User: A tyrosine on a helix of the Buchnera aphidicola sulfurtransferase meets all three CDR loops of this nanobody. How do mutations affect that site?

Target sequence: MKIFYKNFLDLRKSTCPDTIMFLRQKIRHIACKELLLVLSNDVSTKRDIPIFCYFMNHILVEYYICNTPYRYLLQK

Starting nanobody: QVQLVESGGALVQPGGSLRLSCAASGRTSSIHGVRWYRQAPGKEREWVAYIRLDSGTTLYEDSVKGRFTISRDDARNTVYLQMNSLKPEDTAVYYCAAEIITRTFFRQYWGQGTQVTVSS

Structure prediction before any mutation:
Amino acid sequence: MKIFYKNFLDLRKSTCPDTIMFLRQKIRHIACKELLLVLSNDVSTKRDIPIFCYFMNHILVEYYICNTPYRYLLQK
Amino acid sequence: QVQLVESGGALVQPGGSLRLSCAASGRTSSIHGVRWYRQAPGKEREWVAYIRLDSGTTLYEDSVKGRFTISRDDARNTVYLQMNSLKPEDTAVYYCAAEIITRTFFRQYWGQGTQVTVSS
Repeated sequence: MKIFYKNFLDLRKSTCPDTIMFLRQKIRHIACKELLLVLSNDVSTKRDIPIFCYFMNHILVEYYICNTPYRYLLQK
Repeated sequence: QVQLVESGGALVQPGGSLRLSCAASGRTSSIHGVRWYRQAPGKEREWVAYIRLDSGTTLYEDSVKGRFTISRDDARNTVYLQMNSLKPEDTAVYYCAAEIITRTFFRQYWGQGTQVTVSS
């Protein structure tokens, strides 16, 4: 992943439902259009992060989910 | 239940232009977003561009900004990637992927790819 991001959230030790709760909390404090890299080992994030981004009007720019840790690059 | 077909890949000279098409069929009204990816020989697949169909919002990977434009034609259920000022490093198989999202469901559908080769 070569895209620059100002913000980072490590959820590798978290599981559902905490993963989305921590993501929501982190995004609250990020400026519009800033990028956030999220790491996770929880397979439920493969479904939950794309759904969260779509309905909260954030953009899932890119994701790498073939192997752990799963990597999600989001734009607020 | 969504099928995607990429087309428009060709051999072009450096500095040339090419337009790729991603034609969708099936339950296309369910598609919420489309992404273009590319994969060069011996390299990982990388994201190139994104369009969110409900808002028209677009995003581009940095190396293609200003050269590539993603757009859509809703009447034809087709998304385009206009590629200008092509460079040899743009050589890859280009894939489109469609996203379907509900409150509980996320699915991605992929095309088979179209080859773009940029060389003199």

Reply: All structures and binding effects here come from computational prediction, with none measured in a laboratory. Numbering runs sequentially along each chain, without an antibody scheme.

That tyrosine is target Y54, which shares a helical surface with P50, I51 and F55. Beside it, a target strand from I59 to Y63 offers both side chains and backbone. Each candidate is compared with the parent sequence, meaning the best design so far.

User: F105S in CDR3 would impair recognition of the target. True?

Reply: Not true; predicted recognition stays steady. The phenylalanine only grazes target I51, and serine brushes R47 and I51, so the ring seems to contribute little. The parent sequence keeps F105.

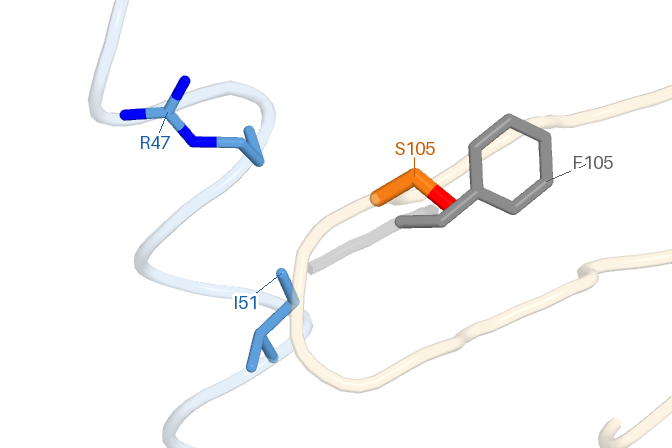
F105S, with the old side chain gray, the new one orange, and target R47 and I51 blue. Here and below, any dashes link polar atoms that lie close in one sampled model; the discussion ignores those that don't recur across predictions.

User: Does R52M in CDR2 sacrifice binding strength?

Reply: Yes, predicted strength drops. Binder R52 lies against target Y54 and hydrogen bonds to its backbone and to N57. Methionine is long but cannot donate those bonds, which may be why the candidate has no reliable docked position.

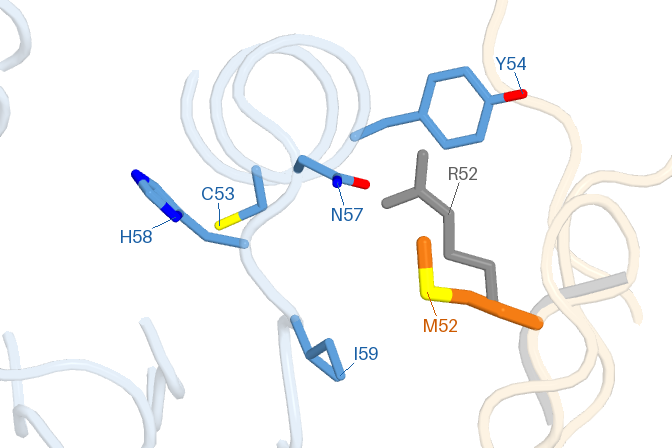
R52M overlaid on the parent's pose, near target Y54 and N57.

User: Would swapping the parent sequence for the R35V candidate improve our hit?

Reply: No, it is a predicted setback. Binder R35, in CDR1, hydrogen bonds to the backbone of target L60 and V61. Valine has neither the reach nor the polar tip for that job, and the binder's placement becomes uncertain.

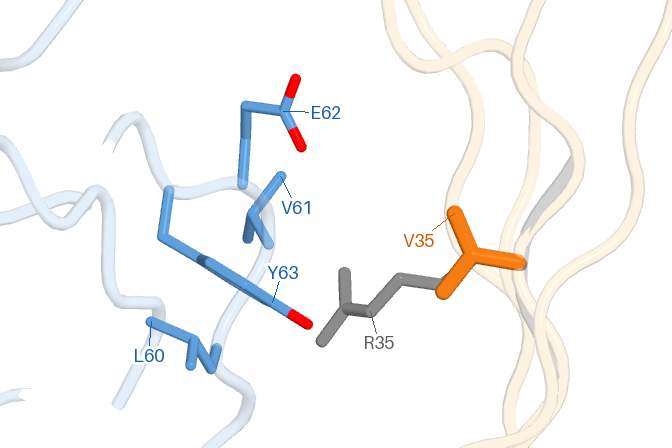
R35V overlaid on the parent's pose, beside target L60 and V61.

User: Can you tell me whether R35Q makes this a weaker binder?

Reply: Yes, it is predicted to be weaker, with no dependable binding geometry. Glutamine can donate hydrogen bonds, but it is shorter than arginine and uncharged. Polarity alone seems insufficient to hold the target strand.

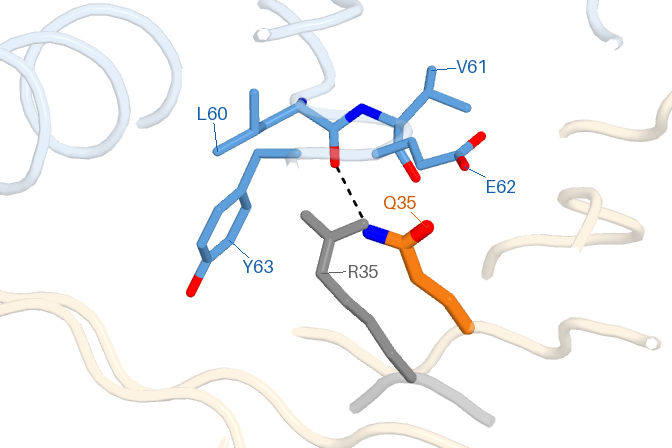
R35Q beside target L60, V61, E62 and Y63.

User: Is L59I in CDR2 likely to make the binder stickier?

Reply: No, predicted binding is unchanged. Both isomers rest against target I59 and V61. Binder framework residue W47 loses its contact with target I3 at no evident cost, and the parent sequence keeps leucine.

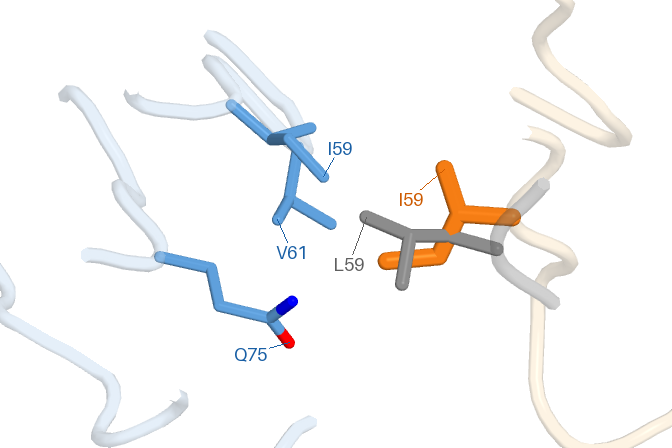
Binder L59I near target I59, V61 and Q75.

User: Rate R52H: helps, hurts, or neutral?

Reply: It hurts predicted binding, and no convincing pose emerges. Histidine can form hydrogen bonds, but its compact, mostly neutral ring probably cannot bridge the target's Y54 backbone and N57 as arginine does.

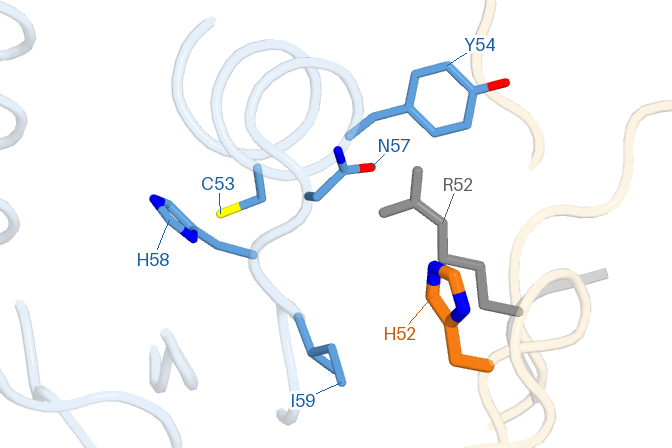
R52H near target Y54, N57 and H58.

User: R52N would impair recognition. True?

Reply: True, modelled recognition is impaired. The complex is too uncertain to assign new contacts, but asparagine's amide likely falls short of the target groups that arginine reaches.

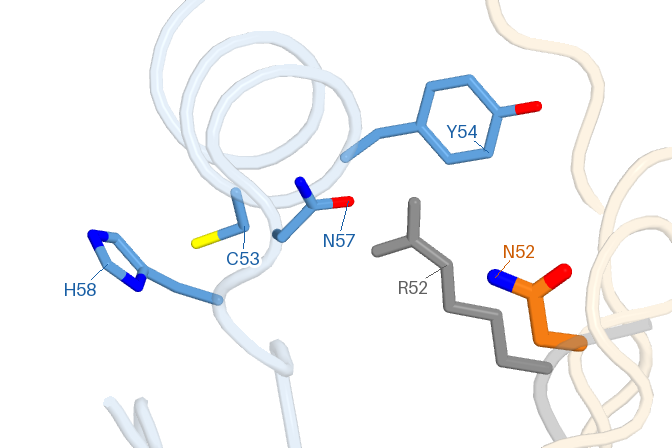
R52N near target C53, Y54 and N57.

User: Does H32S in CDR1 sacrifice binding strength?

Reply: No, predicted strength improves. Histidine both touches and hydrogen bonds to target Y54, while serine keeps only the packing. Elsewhere, binder E61 gains contact with target M1. A smaller residue may let the loop settle more comfortably around the tyrosine, though the contacts do not establish that. H32S joins the parent sequence.

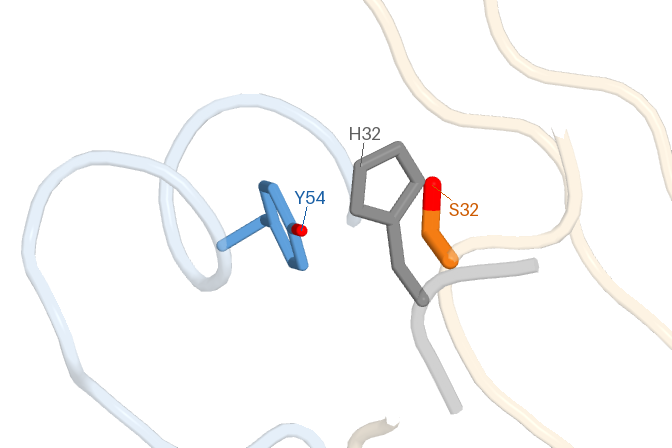
H32S beside target Y54.

User: Would adding L59I to this new parent sequence improve our hit?

Reply: No, it is predicted to be a lateral move. Isoleucine still meets target I59 but loses V61, and binder E61 leaves target M1. Neither contact appears decisive, and L59 stays.

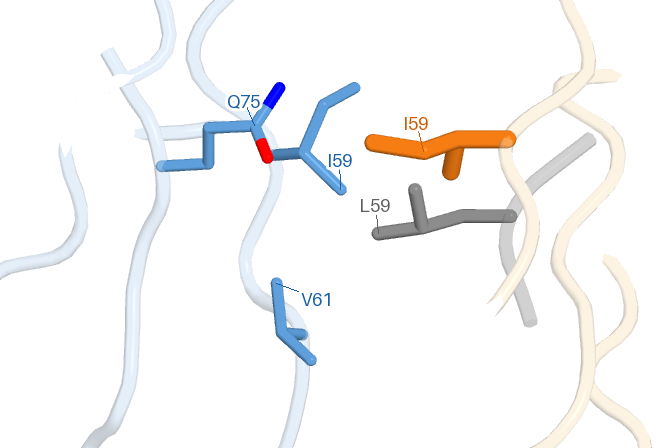
Binder L59I alongside target I59, V61 and Q75.

User: I wonder whether R52N weakens the binder with S32 in place.

Reply: Yes, it is expected to bind more weakly. In this parent sequence, R52 shows no bond to target N57 but still packs against Y54 and bonds to its backbone. Asparagine again leaves the pose unresolved, suggesting that the grip on Y54 matters in itself.

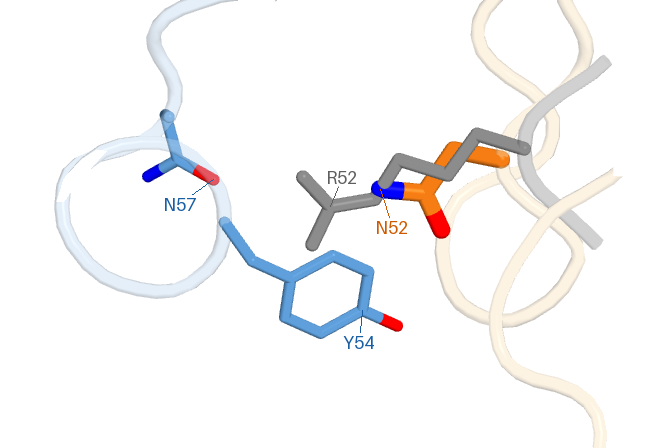
R52N beside target Y54 and N57.

User: Is R52M likely to make this parent sequence stickier?

Reply: No, it is predicted to be far less sticky, and it cannot be placed reliably. A flexible hydrophobic chain apparently cannot substitute for one that also bonds to the backbone of target Y54.

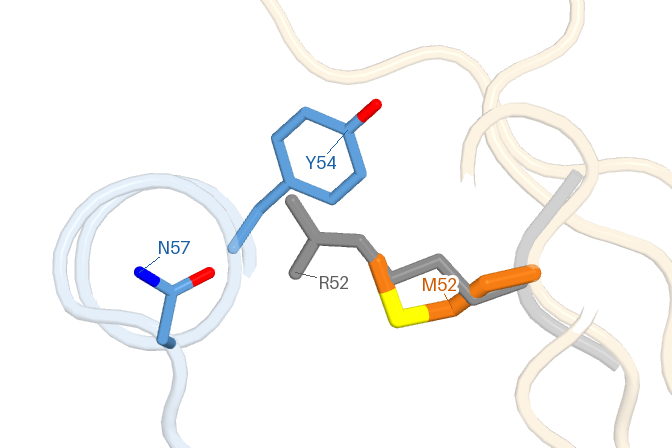
R52M superimposed on the parent's pose, with target Y54 and N57.

User: Rate Q108V in CDR3: helps, hurts, or neutral?

Reply: It helps predicted binding. Glutamine hydrogen bonds to target Y63 and lies against it, whereas valine hardly reaches it, so the contacts do not explain the gain. They do suggest that a modelled hydrogen bond is not always worth preserving. Q108V is carried forward with H32S.

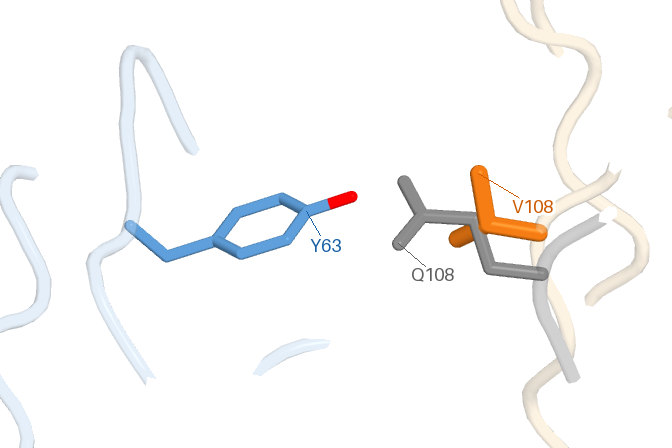
Q108V beside target Y63.

User: R52E would impair recognition. True?

Reply: True, predicted recognition is severely impaired, with no trustworthy pose. Here R52 bonds to both the target's Y54 backbone and N57. Glutamate reverses the charge and has no side-chain hydrogen to donate, probably a poor match for a backbone carbonyl.

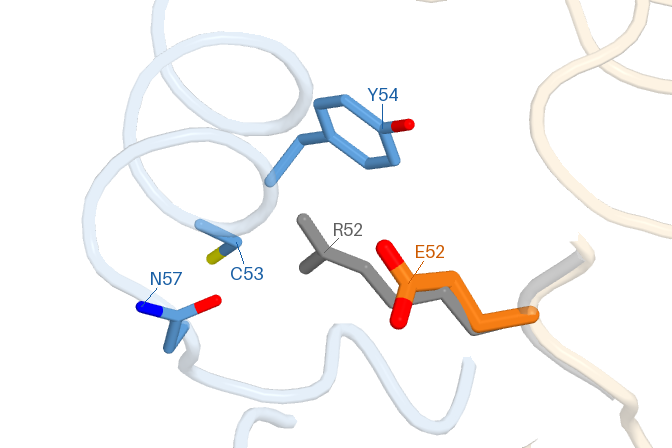
R52E overlaid on the parent's pose, near target C53, Y54 and N57.

User: Does R35W sacrifice binding strength?

Reply: Yes, a great deal of predicted strength is lost, and the docking becomes uncertain. Tryptophan's rigid ring and single donor probably cannot reproduce arginine's bonds to the backbone of target L60 and V61. Small, polar and bulky replacements all fall short here.

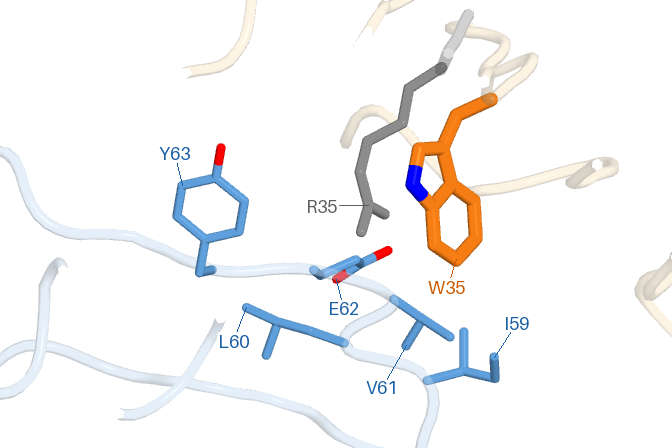
R35W beside target residues I59 through Y63.

User: Would swapping the parent sequence for Y50L, in CDR2, improve our hit?

Reply: No, the predictions make it a sideways step. Leucine covers target I59 as tyrosine does, and binder D54 gains packing against target Y54. Hydrophobic contact seems sufficient at this position, with or without a ring. Y50 remains.

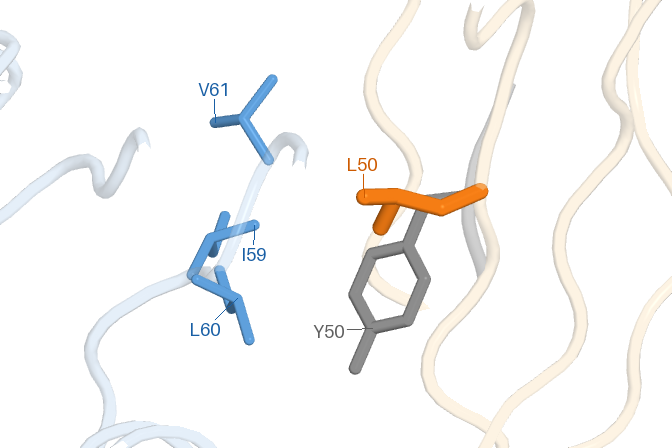
Y50L near target I59, L60 and V61.

User: Can you tell me whether G33I in CDR1 makes a weaker binder?

Reply: Not weaker; it is predicted to be far stronger. Glycine makes no consistent contact with the target, while isoleucine packs against Y54. It plausibly fills vacant space beside the ring and buries hydrophobic surface, and it may also restrain the loop. G33I enters the parent sequence.

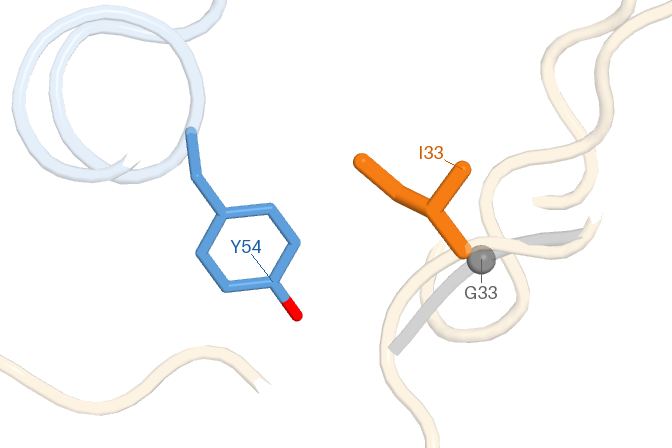
G33I beside target Y54.

User: Is I101Y in CDR3 likely to make the binder stickier?

Reply: No, it is expected to be less sticky. Isoleucine sits against target I51 and Y54. Tyrosine adds P50 and F55, but binder F106 loses its contact with target R47. The larger ring may disturb the neighbouring fit, so touching more residues need not help. I101 stays.

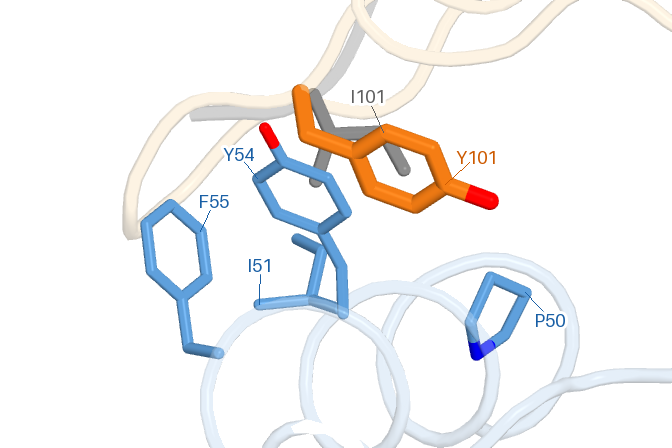
I101Y among target P50, I51, Y54 and F55.

User: Rate F106L in CDR3: helps, hurts, or neutral?

Reply: It hurts computed binding. Both side chains meet target R47 and P50, so the contact partners alone do not explain it. A broad aromatic face may cover the proline and arginine better than leucine can. F106 is retained.

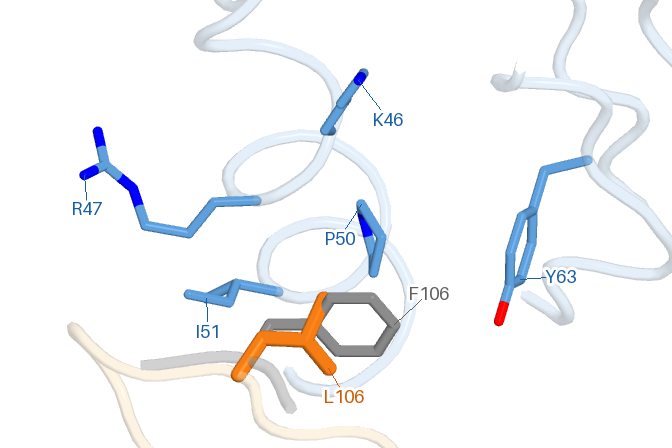
F106L near target R47, P50, I51 and Y63.

User: E99D in CDR3 would impair recognition. True?

Reply: True, predicted recognition suffers. Either acid hydrogen bonds to target Y63, and binder V108 even gains packing on that ring. The cause is unclear, although the shorter aspartate might strain the loop to keep its bond. E99 stays.

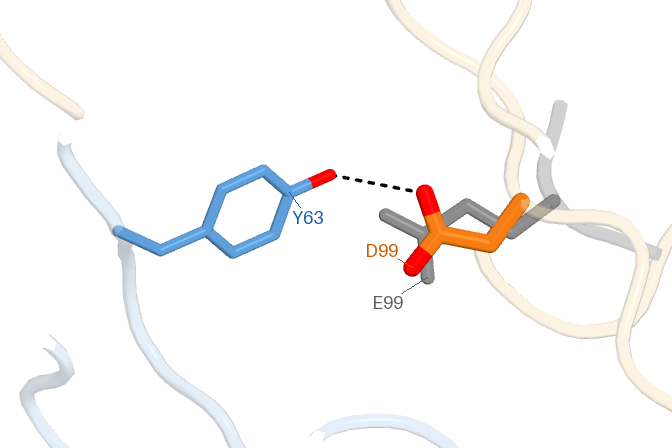
E99D beside target Y63.

User: Which candidate is best overall?

Reply: H32S/G33I/Q108V, which is predicted to bind far better than the starting nanobody and has a confidently modelled interface.

Its sequence: QVQLVESGGALVQPGGSLRLSCAASGRTSSISIVRWYRQAPGKEREWVAYIRLDSGTTLYEDSVKGRFTISRDDARNTVYLQMNSLKPEDTAVYYCAAEIITRTFFRVYWGQGTQVTVSS

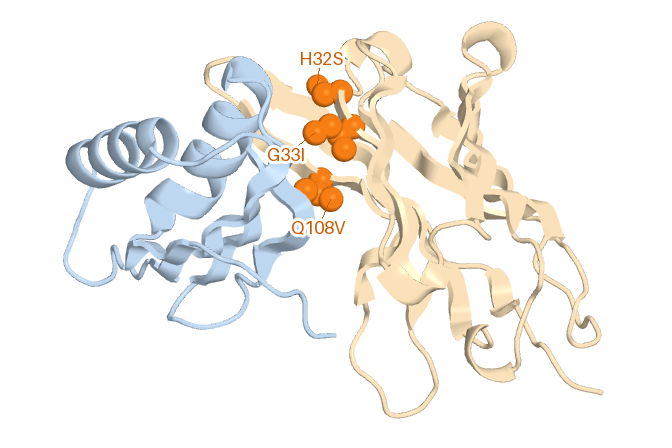
The whole complex, with the target pale blue, the binder pale orange and the H32S/G33I/Q108V side chains as orange spheres.

User: What does this target want from a binder?

Reply: The predictions favor a close fit around target Y54: a small serine at binder position 32, hydrophobic isoleucines at 33 and 101, and arginine at 52 reaching the tyrosine's backbone and target N57. Binder D54 adds a hydrogen bond there, though its importance is untested. Along the same helical surface, an aromatic F106 is preferred against target R47 and P50, while binder R103 rests on F55.

On the target strand, they favor arginine at binder position 35 for the L60 and V61 backbone, and glutamate at 99 for Y63. Binder W47, Y50 and L59 cover the patch around target I59 and V61, with leucine tolerated at 50 and isoleucine at 59. At the fringe, valine is preferred to glutamine at 108, and 105 accepts serine.

The changes to avoid, by these predictions, are replacing binder R35 or R52, enlarging I101 to tyrosine, trading F106 for leucine and shortening E99 to aspartate.